How does a nanobody grip a surface where greasy side chains lie among charged ones? This site on a DUF2262 domain-containing protein from Bacillota, built from helices, strands and loops, poses that problem: covering it displaces water, and any polar group that gets buried needs a new partner.

Target sequence: MNLRYVKGSYIDEIPVEGRPVLFVLEGLEEGRCKEAKTYSEAVWEWILSHRLRVMAHAPLLAKFKNERWRNDGEPEITADQIRAYLERINSVYVTYNGDFDVFFATNEIFGDYAIVITMSRDYQFKGLRLL

Starting nanobody: QVQLQESGGGLVQAGGSLRLSCAASGTILSDNLVGWYRQAPGKERELVASISSRGSTDYADSVKGRFTISRDNAKNTVYLQMNSLKPEDTAVYYCAVYVAPRRVKKTLNTYWGQGTQVTVSS

The predicted pose of the binder on its target:
Amino acid sequence: MNLRYVKGSYIDEIPVEGRPVLFVLEGLEEGRCKEAKTYSEAVWEWILSHRLRVMAHAPLLAKFKNERWRNDGEPEITADQIRAYLERINSVYVTYNGDFDVFFATNEIFGDYAIVITMSRDYQFKGLRLL
Amino acid sequence: QVQLQESGGGLVQAGGSLRLSCAASGTILSDNLVGWYRQAPGKERELVASISSRGSTDYADSVKGRFTISRDNAKNTVYLQMNSLKPEDTAVYYCAVYVAPRRVKKTLNTYWGQGTQVTVSS
């Protein structure tokens, strides 16, 4: 990672399969670049190695879309289609010594909202949201 | 405010059965997607079973055929029937509800119970 301090946050754009992923670390003072790098790399490595945990939520998200978020005439979505969106991380927002959020863009399946997975500092699943 | 309370955990021998309950206040469980999660010591919290507002169910591969999620709408309660229990099912079990509030169309929020311990002895 090559984090830069910008307007109160440590920020990097990480290339993943030719696409930039925005990574933001908040809650750490300017001038703490070594701590920011070490912390952020640990979080990022955990995210990459645990992507299957996110995929477990694809069936319930597909059912939620089809039952509660489907417009008239819109085709039903499958768990496999949701799983494809969950393969592509859009951004990561981390609070130093706090929770982190992983955002997945959905190509308008949920309007302007992203699928968001929240994890604790101890890597425990805290929730699934649309933001 | 949304509150969930799990019950029905305990100590059981391998091959035994338990039924967990998740009672809710502040939301109607049958209007929402509900999941059972578990967290074993030193492990990550994992999704075990879910039930949609229309009653469609899904299960993790590790529990298929042994666990059944169901609900009682009159009691605003969701159940997890756990049969043929194994030592690896030992965990704290949590229920979660995914709520889209009527007046806030832009969010889906997750609310958790406090958990109930299940211990399966060999």
């Amino acid at each position: 990672m090559n984090l830069r301090y910008v307007k109160g946050s440590y920020i990097d754009e990480i290339p993943v399969e030719g696409r930039p992923v925005l990574f933001v670390l908040e809650g750490l003072e300017e001038g703490r670049c070594k701590e920011a790098k070490t912390y952020s790399e640990a979080v990022w490595e955990w995210i990459l190695s645990h992507r299957l945990r996110v995929m477990a939520h694809a069936p319930l998200l597909a059912k939620f879309k089809n039952e509660r978020w489907r417009n008239d005439g819109e085709p039903e979505i499958t768990a496999d289609q949701i799983r494809a969106y969950l393969e592509r991380i859009n951004s990561v927002y981390v609070t130093y010594n706090g929770d982190f959020d992983v955002f997945f863009a959905t190509n308008e399946i949920f309007g302007d909202y992203a699928i968001v997975i929240t994890m604790s500092r101890d890597y425990q699943f805290k929730g699934l949201r649309l933001l | 405010q949304v509150q969930l309370q799990e019950s029905g955990g305990g100590l059981v021998q391998a091959g035994g059965s338990l039924r967990l309950s998740c009672a809710a206040s502040g939301t109607i469980l049958s209007d929402n997607l509900v999941g059972w999660y578990r967290q074993a010591p030193g492990k990550e919290r994992e999704l075990v079973a879910s039930i949609s507002s229309r009653g469609s169910t899904d299960y993790a591969d590790s529990v298929k055929g042994r666990f059944t999620i169901s609900r009682d709408n009159a009691k605003n309660t969701v159940y997890l029937q756990m049969n043929s229990l194994k030592p690896e099912d030992t965990a704290v079990y949590y229920c979660a509800v995914y709520v889209a509030p009527r007046r806030v169309k832009k969010t889906l929020n997750t609310y958790w119970g406090q958990g109930t311990q299940v211990t399966v002895s060999s």

All structures are computed, and effects on binding are judged by a model's scoring of the interface, not by experiment. Numbering runs sequentially along each chain, without an antibody scheme. Mutations are always in the binder, and the parent sequence is the best design so far.

## Candidate 1: Position 107

Thr107 in the binder's CDR3 loop only grazes target Leu130. What happens with glycine in its place?

Result: Predicted binding is stronger, and Gly107 is carried forward. It makes only light contact with target Trp69, Tyr113 and Leu130, but binder Lys105 now rests against target Trp69 and hydrogen-bonds to Asn71. Glycine's flexibility may let the loop settle better.

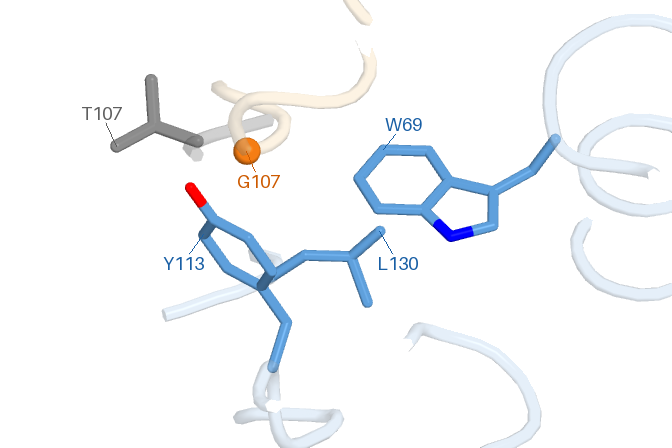
Glycine in place of Thr107, with the old side chain gray, the new residue orange, and target Trp69, Tyr113 and Leu130 blue. Each close-up shows one of several predicted models, with close polar atoms joined by dashes; the discussion ignores those that don't recur across predictions.

## Candidate 2: Position 108

Leu108 lies against target Phe64 and Leu130 and shares a backbone hydrogen bond with the latter. How does its isomer, isoleucine, fare there?

Result: The candidate is far inferior by the score, and the model cannot place it reliably. Branching next to the backbone may disturb a close fit.

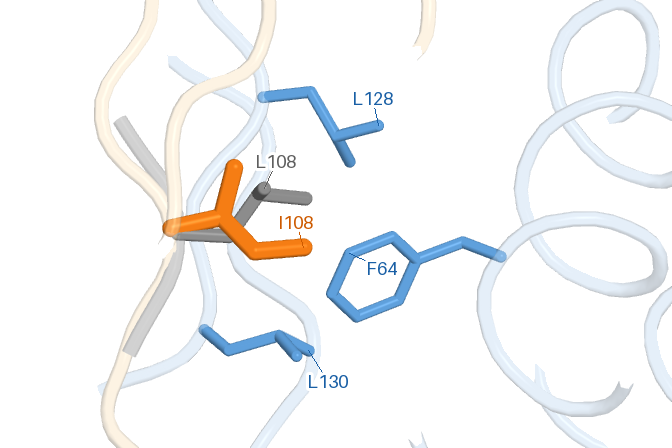
Isoleucine in place of Leu108, with target Phe64, Leu128 and Leu130.

## Candidate 3: Positions 54, 98 and 108

Arg54 contacts target Glu67, Tyr98 covers target Leu60 and Leu128, and Leu108 meets target Phe64 and Leu130. What about serine in place of Arg54 and phenylalanine in place of both Tyr98 and Leu108?

Result: Predicted binding is much weaker. Ser54 hydrogen-bonds to Glu67, Phe98 keeps its partners, and Phe108 additionally reaches target Leu61, Leu128 and Arg129. Hydrogen bonds to target Gln124 and Lys63 vanish elsewhere, so the bulkier Phe108 may shift the binder, though no mutation is isolated.

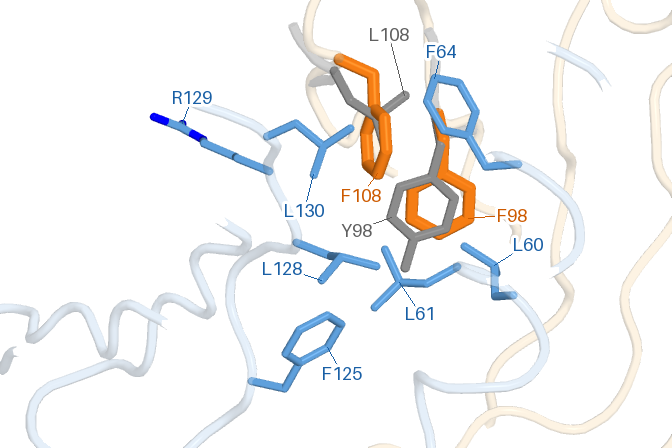
Phenylalanine in place of Leu108 and Tyr98, with target Leu60, Phe64, Leu128 and Leu130.

## Candidate 4: Positions 54, 105 and 109

Arg54 touches target Glu67, Lys105 engages target Trp69 and Asn71, and Asn109 skims target Leu128 and Arg129. What follows from lysine in place of Arg54, serine in place of Lys105 and aspartate in place of Asn109?

Result: By the score, this is inferior to the parent sequence. Lys54 and Asp109 preserve the old contacts, while Ser105 has no lasting partner, making it the likeliest cause.

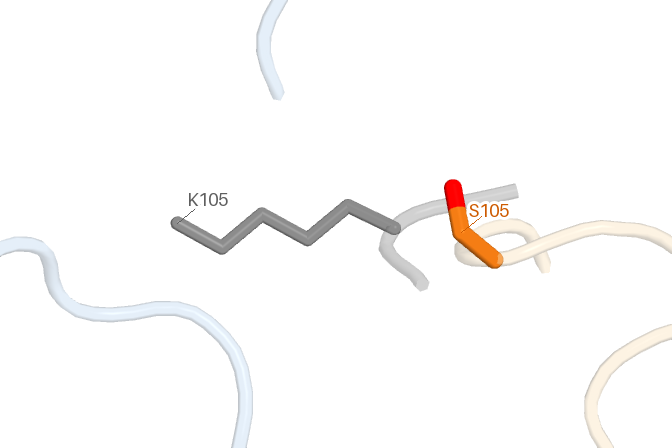
Serine in place of Lys105, with the old binder laid onto the new pose.

## Candidate 5: Position 98

The ring of Tyr98 rests on target Leu60 and Leu128. What does asparagine do in its place?

Result: Predicted binding is far weaker, and no dependable pose emerges. A short polar amide probably cannot cover these leucines as a ring does.

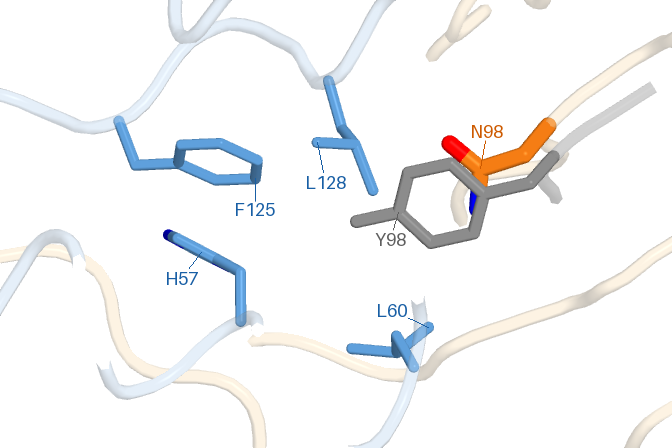
Asparagine in place of Tyr98, with target His57, Leu60, Phe125 and Leu128.

## Candidate 6: Position 105

Lys105 reaches target Trp69 and Asn71. What if serine in its place is the only mutation?

Result: The candidate is inferior by the score. Ser105 loses those partners and merely brushes target Tyr113. Lysine's long hydrocarbon stem plausibly suits the tryptophan ring while its amine reaches the asparagine.

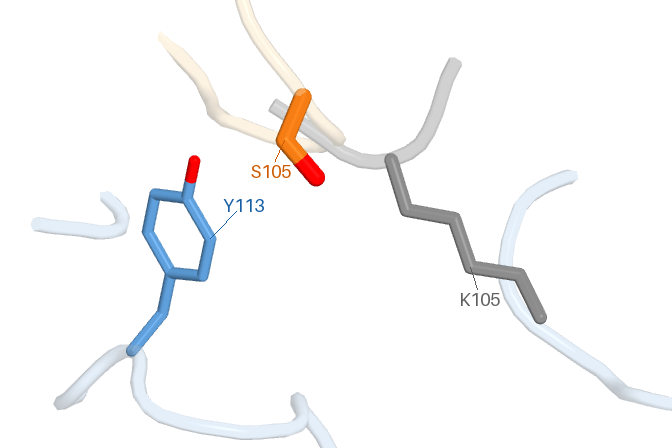
Serine in place of Lys105 near target Tyr113, with the old binder overlaid on the new pose.

## Candidate 7: Positions 98, 104 and 105

Tyr98 touches target Leu60 and Leu128, Val104 has no stable partner, and Lys105 meets target Trp69 and Asn71. How about phenylalanine in place of Tyr98, serine in place of Val104 and glycine in place of Lys105?

Result: Predicted binding is essentially unchanged, so the parent sequence stays. Phe98 retains Leu128, and Gly105 only grazes target Tyr113. The Ser104 backbone bonds to Tyr113 and binder Leu108 gains target Leu128 and Arg129, perhaps offsetting the lost lysine.

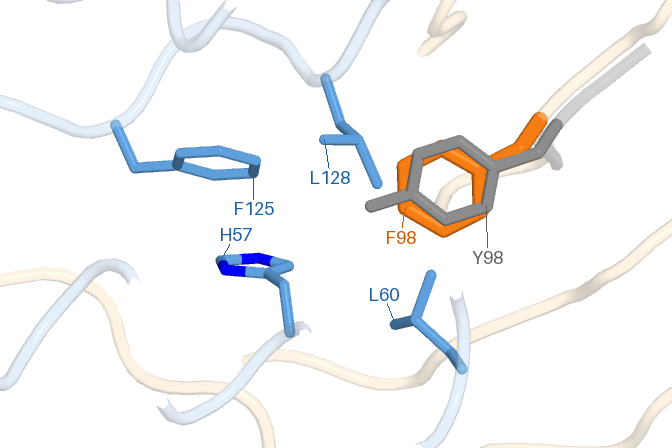
Phenylalanine in place of Tyr98, with target His57, Leu60, Phe125 and Leu128.

## Candidate 8: Positions 100, 102 and 108

Ala100 touches target Phe64 and bonds through its backbone to target Arg68, which binder Arg102 skims. Leu108 meets target Phe64 and Leu130. What comes of methionine in place of Ala100, lysine in place of Arg102 and isoleucine in place of Leu108?

Result: Predicted binding is weaker. Met100 contacts target Phe64 and Trp69 but loses the Arg68 bond, and Lys102 finds no steady partner. Ile108 stays in contact but lacks the backbone bond to Leu130. The lost bonds may outweigh the added hydrophobic contact.

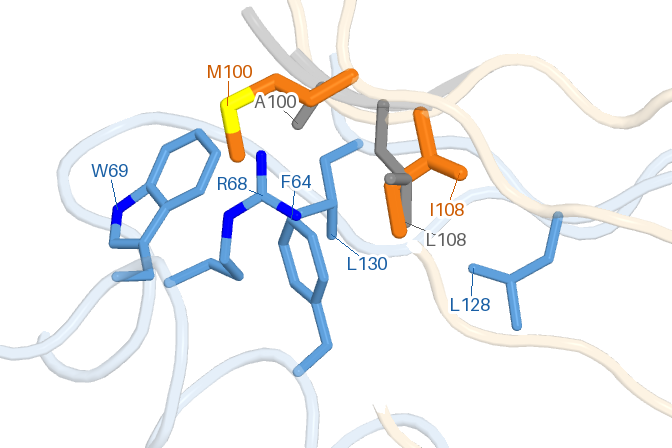
Isoleucine in place of Leu108 and methionine in place of Ala100, with target Phe64, Arg68, Trp69 and Leu130.

## Candidate 9: Positions 31, 100 and 109

The Asp31 and Ala100 backbones bond to target Arg68, Ala100 also touches target Phe64, and Asn109 brushes target Leu128 and Arg129. What about glutamate in place of Asp31, serine in place of Ala100 and aspartate in place of Asn109?

Result: Superior by the score, this becomes the parent sequence. The contacts are unchanged and do not explain the gain, although added negative charge near Arg129 might help.

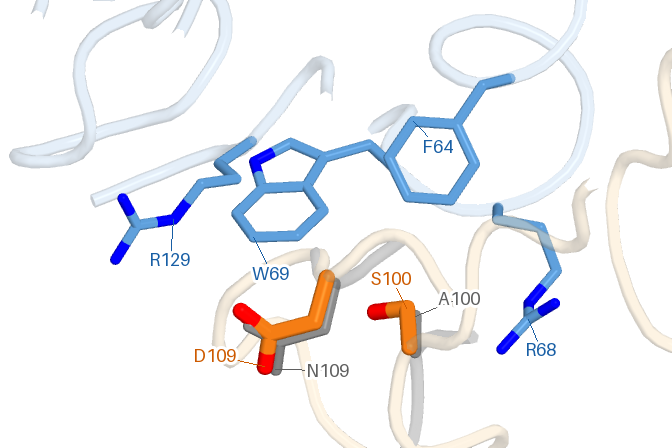
Serine in place of Ala100 and aspartate in place of Asn109, with target Phe64, Arg68, Trp69 and Arg129.

## Candidate 10: Positions 54, 102 and 105

Arg54 contacts target Glu67, Arg102 grazes target Arg68, and Lys105 holds target Trp69 and Asn71. What happens with lysine in place of Arg54, proline in place of Arg102 and glycine in place of Lys105?

Result: Predicted binding is weaker. Lys54 keeps Glu67, Pro102 makes no lasting contact, and Gly105 bonds through its backbone to target Tyr113. That bond may not repay the loss of Lys105's contacts, and proline could also constrain the loop.

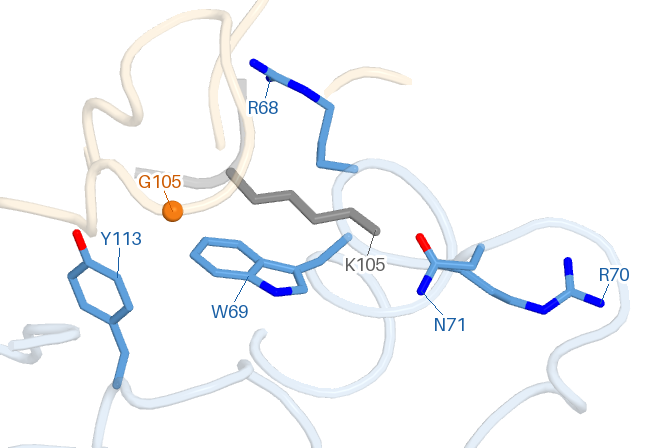
Glycine in place of Lys105, with target Trp69, Asn71 and Tyr113.

## Candidate 11: Positions 58 and 105

Asp58 touches target Pro59 and forms a salt bridge with target Lys63, while Lys105 meets target Trp69 and Asn71. How do asparagine in place of Asp58 and glycine in place of Lys105 fare?

Result: The pair is far inferior by the score. Asn58 keeps Pro59 but offers Lys63 only a hydrogen bond, Gly105 skims target Tyr113, and binder Ser100 loses its bond to target Arg68. Removing the charge pair probably compounds the loss of the lysine.

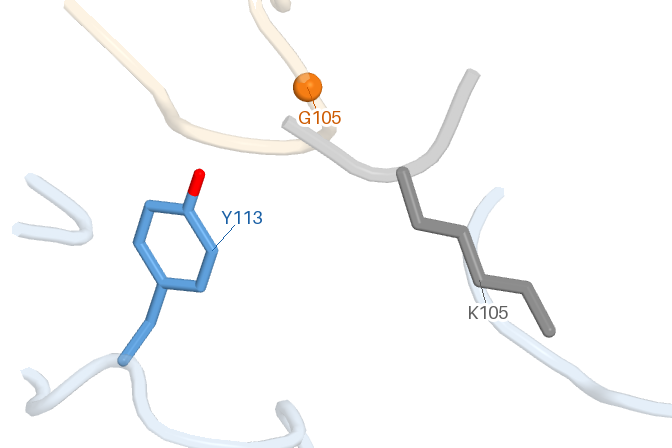
Glycine in place of Lys105 near target Tyr113, with the old binder superimposed on the new pose.

## Candidate 12: Positions 98 and 101

Tyr98 covers target Leu60 and Leu128, and Pro101 lightly touches target Arg68. What follows from phenylalanine in place of Tyr98 and aspartate in place of Pro101?

Result: Predicted binding is stronger, and both mutations are kept. Phe98 retains the leucines, while Asp101 has no steady partner. Binder Asn32 gains a bond to Arg68 and binder Leu47 meets Leu60, though binder Lys105 leaves target Trp69. A greasier ring or a more acidic loop could be responsible.

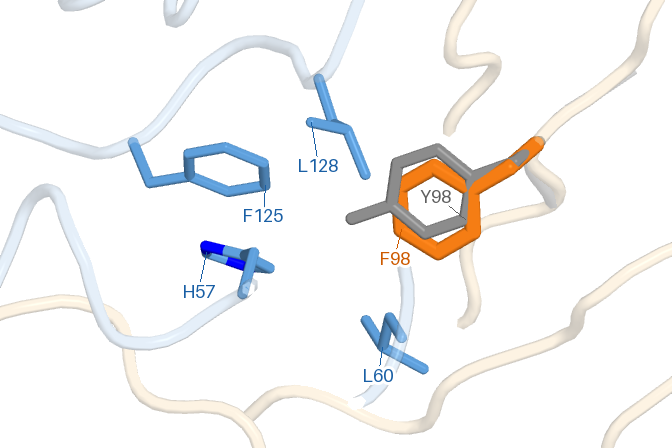
Phenylalanine in place of Tyr98, beside target His57, Leu60, Phe125 and Leu128.

## Candidate 13: Positions 32, 53 and 107

Asn32 hydrogen-bonds to target Arg68, Ser53 to target Glu67, and Gly107 to the backbone of target Leu130. What about tryptophan in place of Asn32, lysine in place of Ser53 and tyrosine in place of Gly107?

Result: By the score, this is far inferior. Trp32 lies against Arg68 without the bond, Lys53 brings positive charge near that arginine, and Tyr107 meets target Tyr113 but loses the Leu130 bond. Any of these could contribute.

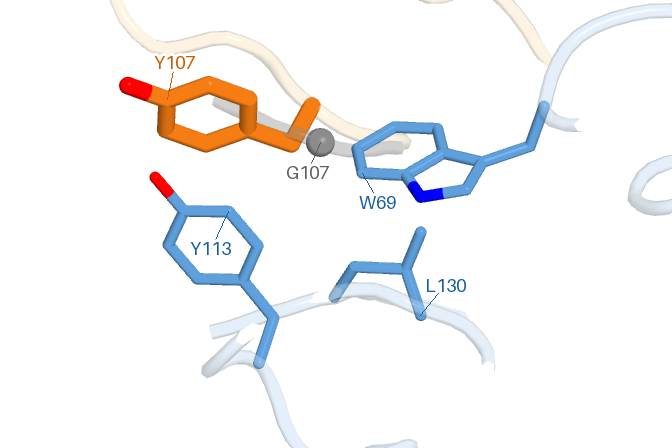
Tyrosine in place of Gly107, with target Trp69, Tyr113 and Leu130.

## Candidate 14: Position 108

Leu108 now contacts target Phe64, Leu128, Arg129 and Leu130. What does valine do in its place?

Result: Predicted binding is much weaker. Val108 keeps Phe64, Leu130 and the backbone bond but loses Leu128 and Arg129. Alongside the isoleucine and phenylalanine candidates, this suggests that both length and shape matter here.

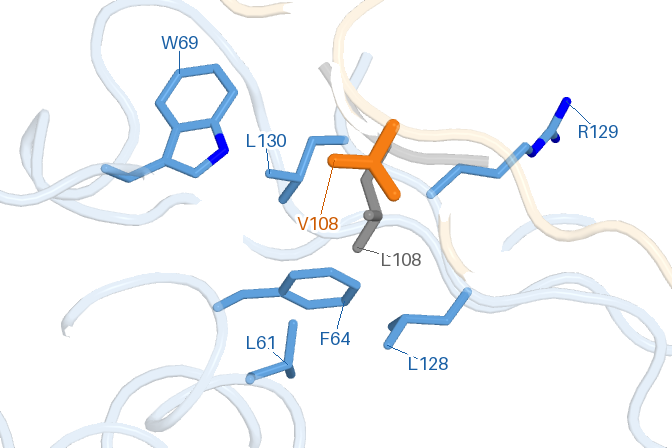
Valine in place of Leu108, with target Phe64, Leu128, Arg129 and Leu130.

## Candidate 15: Positions 52 and 56

Ser52 and Ser56 both lie against target Lys63, hydrogen-bonding to target Glu67 and Lys63 respectively. How about aspartate in place of Ser52 and glutamine in place of Ser56?

Result: The candidate is far inferior by the score. Asp52 forms a salt bridge with Lys63 but sits close to Glu67, and Gln56 scarcely touches Lys63. Repulsion and lost hydrogen bonds probably outweigh the new bridge.

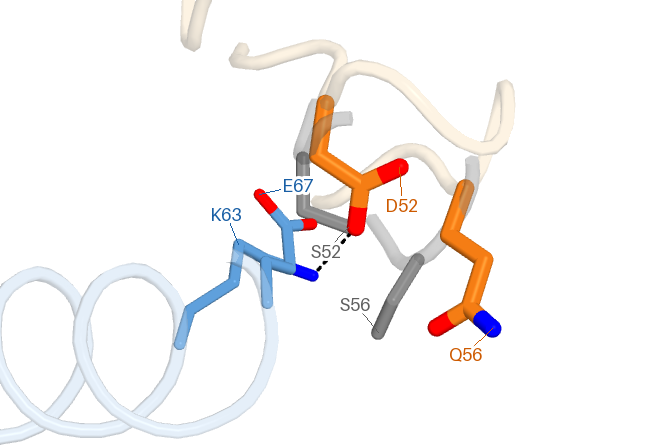
Aspartate in place of Ser52 and glutamine in place of Ser56, with target Lys63 and Glu67.

## Candidate 16: Position 33

Leu33 rests on target Leu60 and Phe64. What happens with tryptophan in its place?

Result: Predicted binding is weaker. Trp33 keeps those partners and adds target Glu67 and Arg68, but binder Asn32 loses its Arg68 bond and binder Leu47 leaves Leu60. The large ring may displace its neighbours.

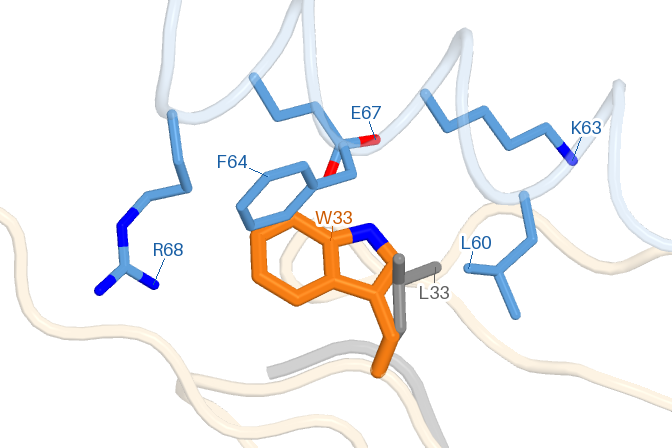
Tryptophan in place of Leu33, with target Leu60, Phe64, Glu67 and Arg68.

## What the target wants

Candidate 12 is the best overall, with predicted binding far stronger than at the start and a confidently modelled interface. It carries Glu31, Phe98, Ser100, Asp101, Gly107 and Asp109.

Final sequence: QVQLQESGGGLVQAGGSLRLSCAASGTILSENLVGWYRQAPGKERELVASISSRGSTDYADSVKGRFTISRDNAKNTVYLQMNSLKPEDTAVYYCAVFVSDRRVKKGLDTYWGQGTQVTVSS

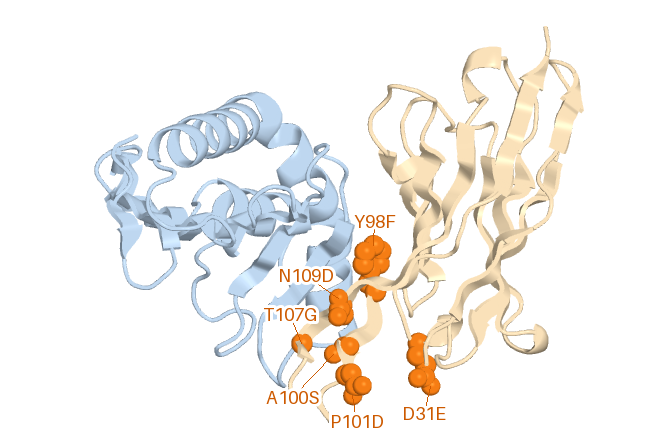
The final complex, with the target pale blue, the binder pale orange and the changed side chains as orange spheres.

The predictions favor a closely fitted hydrophobic centre: binder Leu33, an aromatic ring at 98 and specifically leucine at 108, together covering target Leu60, Phe64, Leu128 and Leu130. They favor glycine at 107, whose backbone joins that of Leu108 in bonding to Leu130. Binder Tyr37, Thr110 and Trp112 extend the interface along target residues 125 to 128, though no mutation tests them.

Around this centre, they favor small polar binder side chains at 52, 53 and 56 facing target Lys63 and Glu67, aspartate at 58 for Lys63, and hydrogen-bond partners for target Arg68, all inferred from combined mutations. Binder Lys105 is preferred to serine while it reaches target Trp69 and Asn71, contacts absent from the final model.

The predictions argue against a short polar residue at 98, reshaping Leu108, extra bulk at 33 and probably like charges near target Glu67 or Arg68. A side chain that touches more of the target can still cost the binder its existing fit.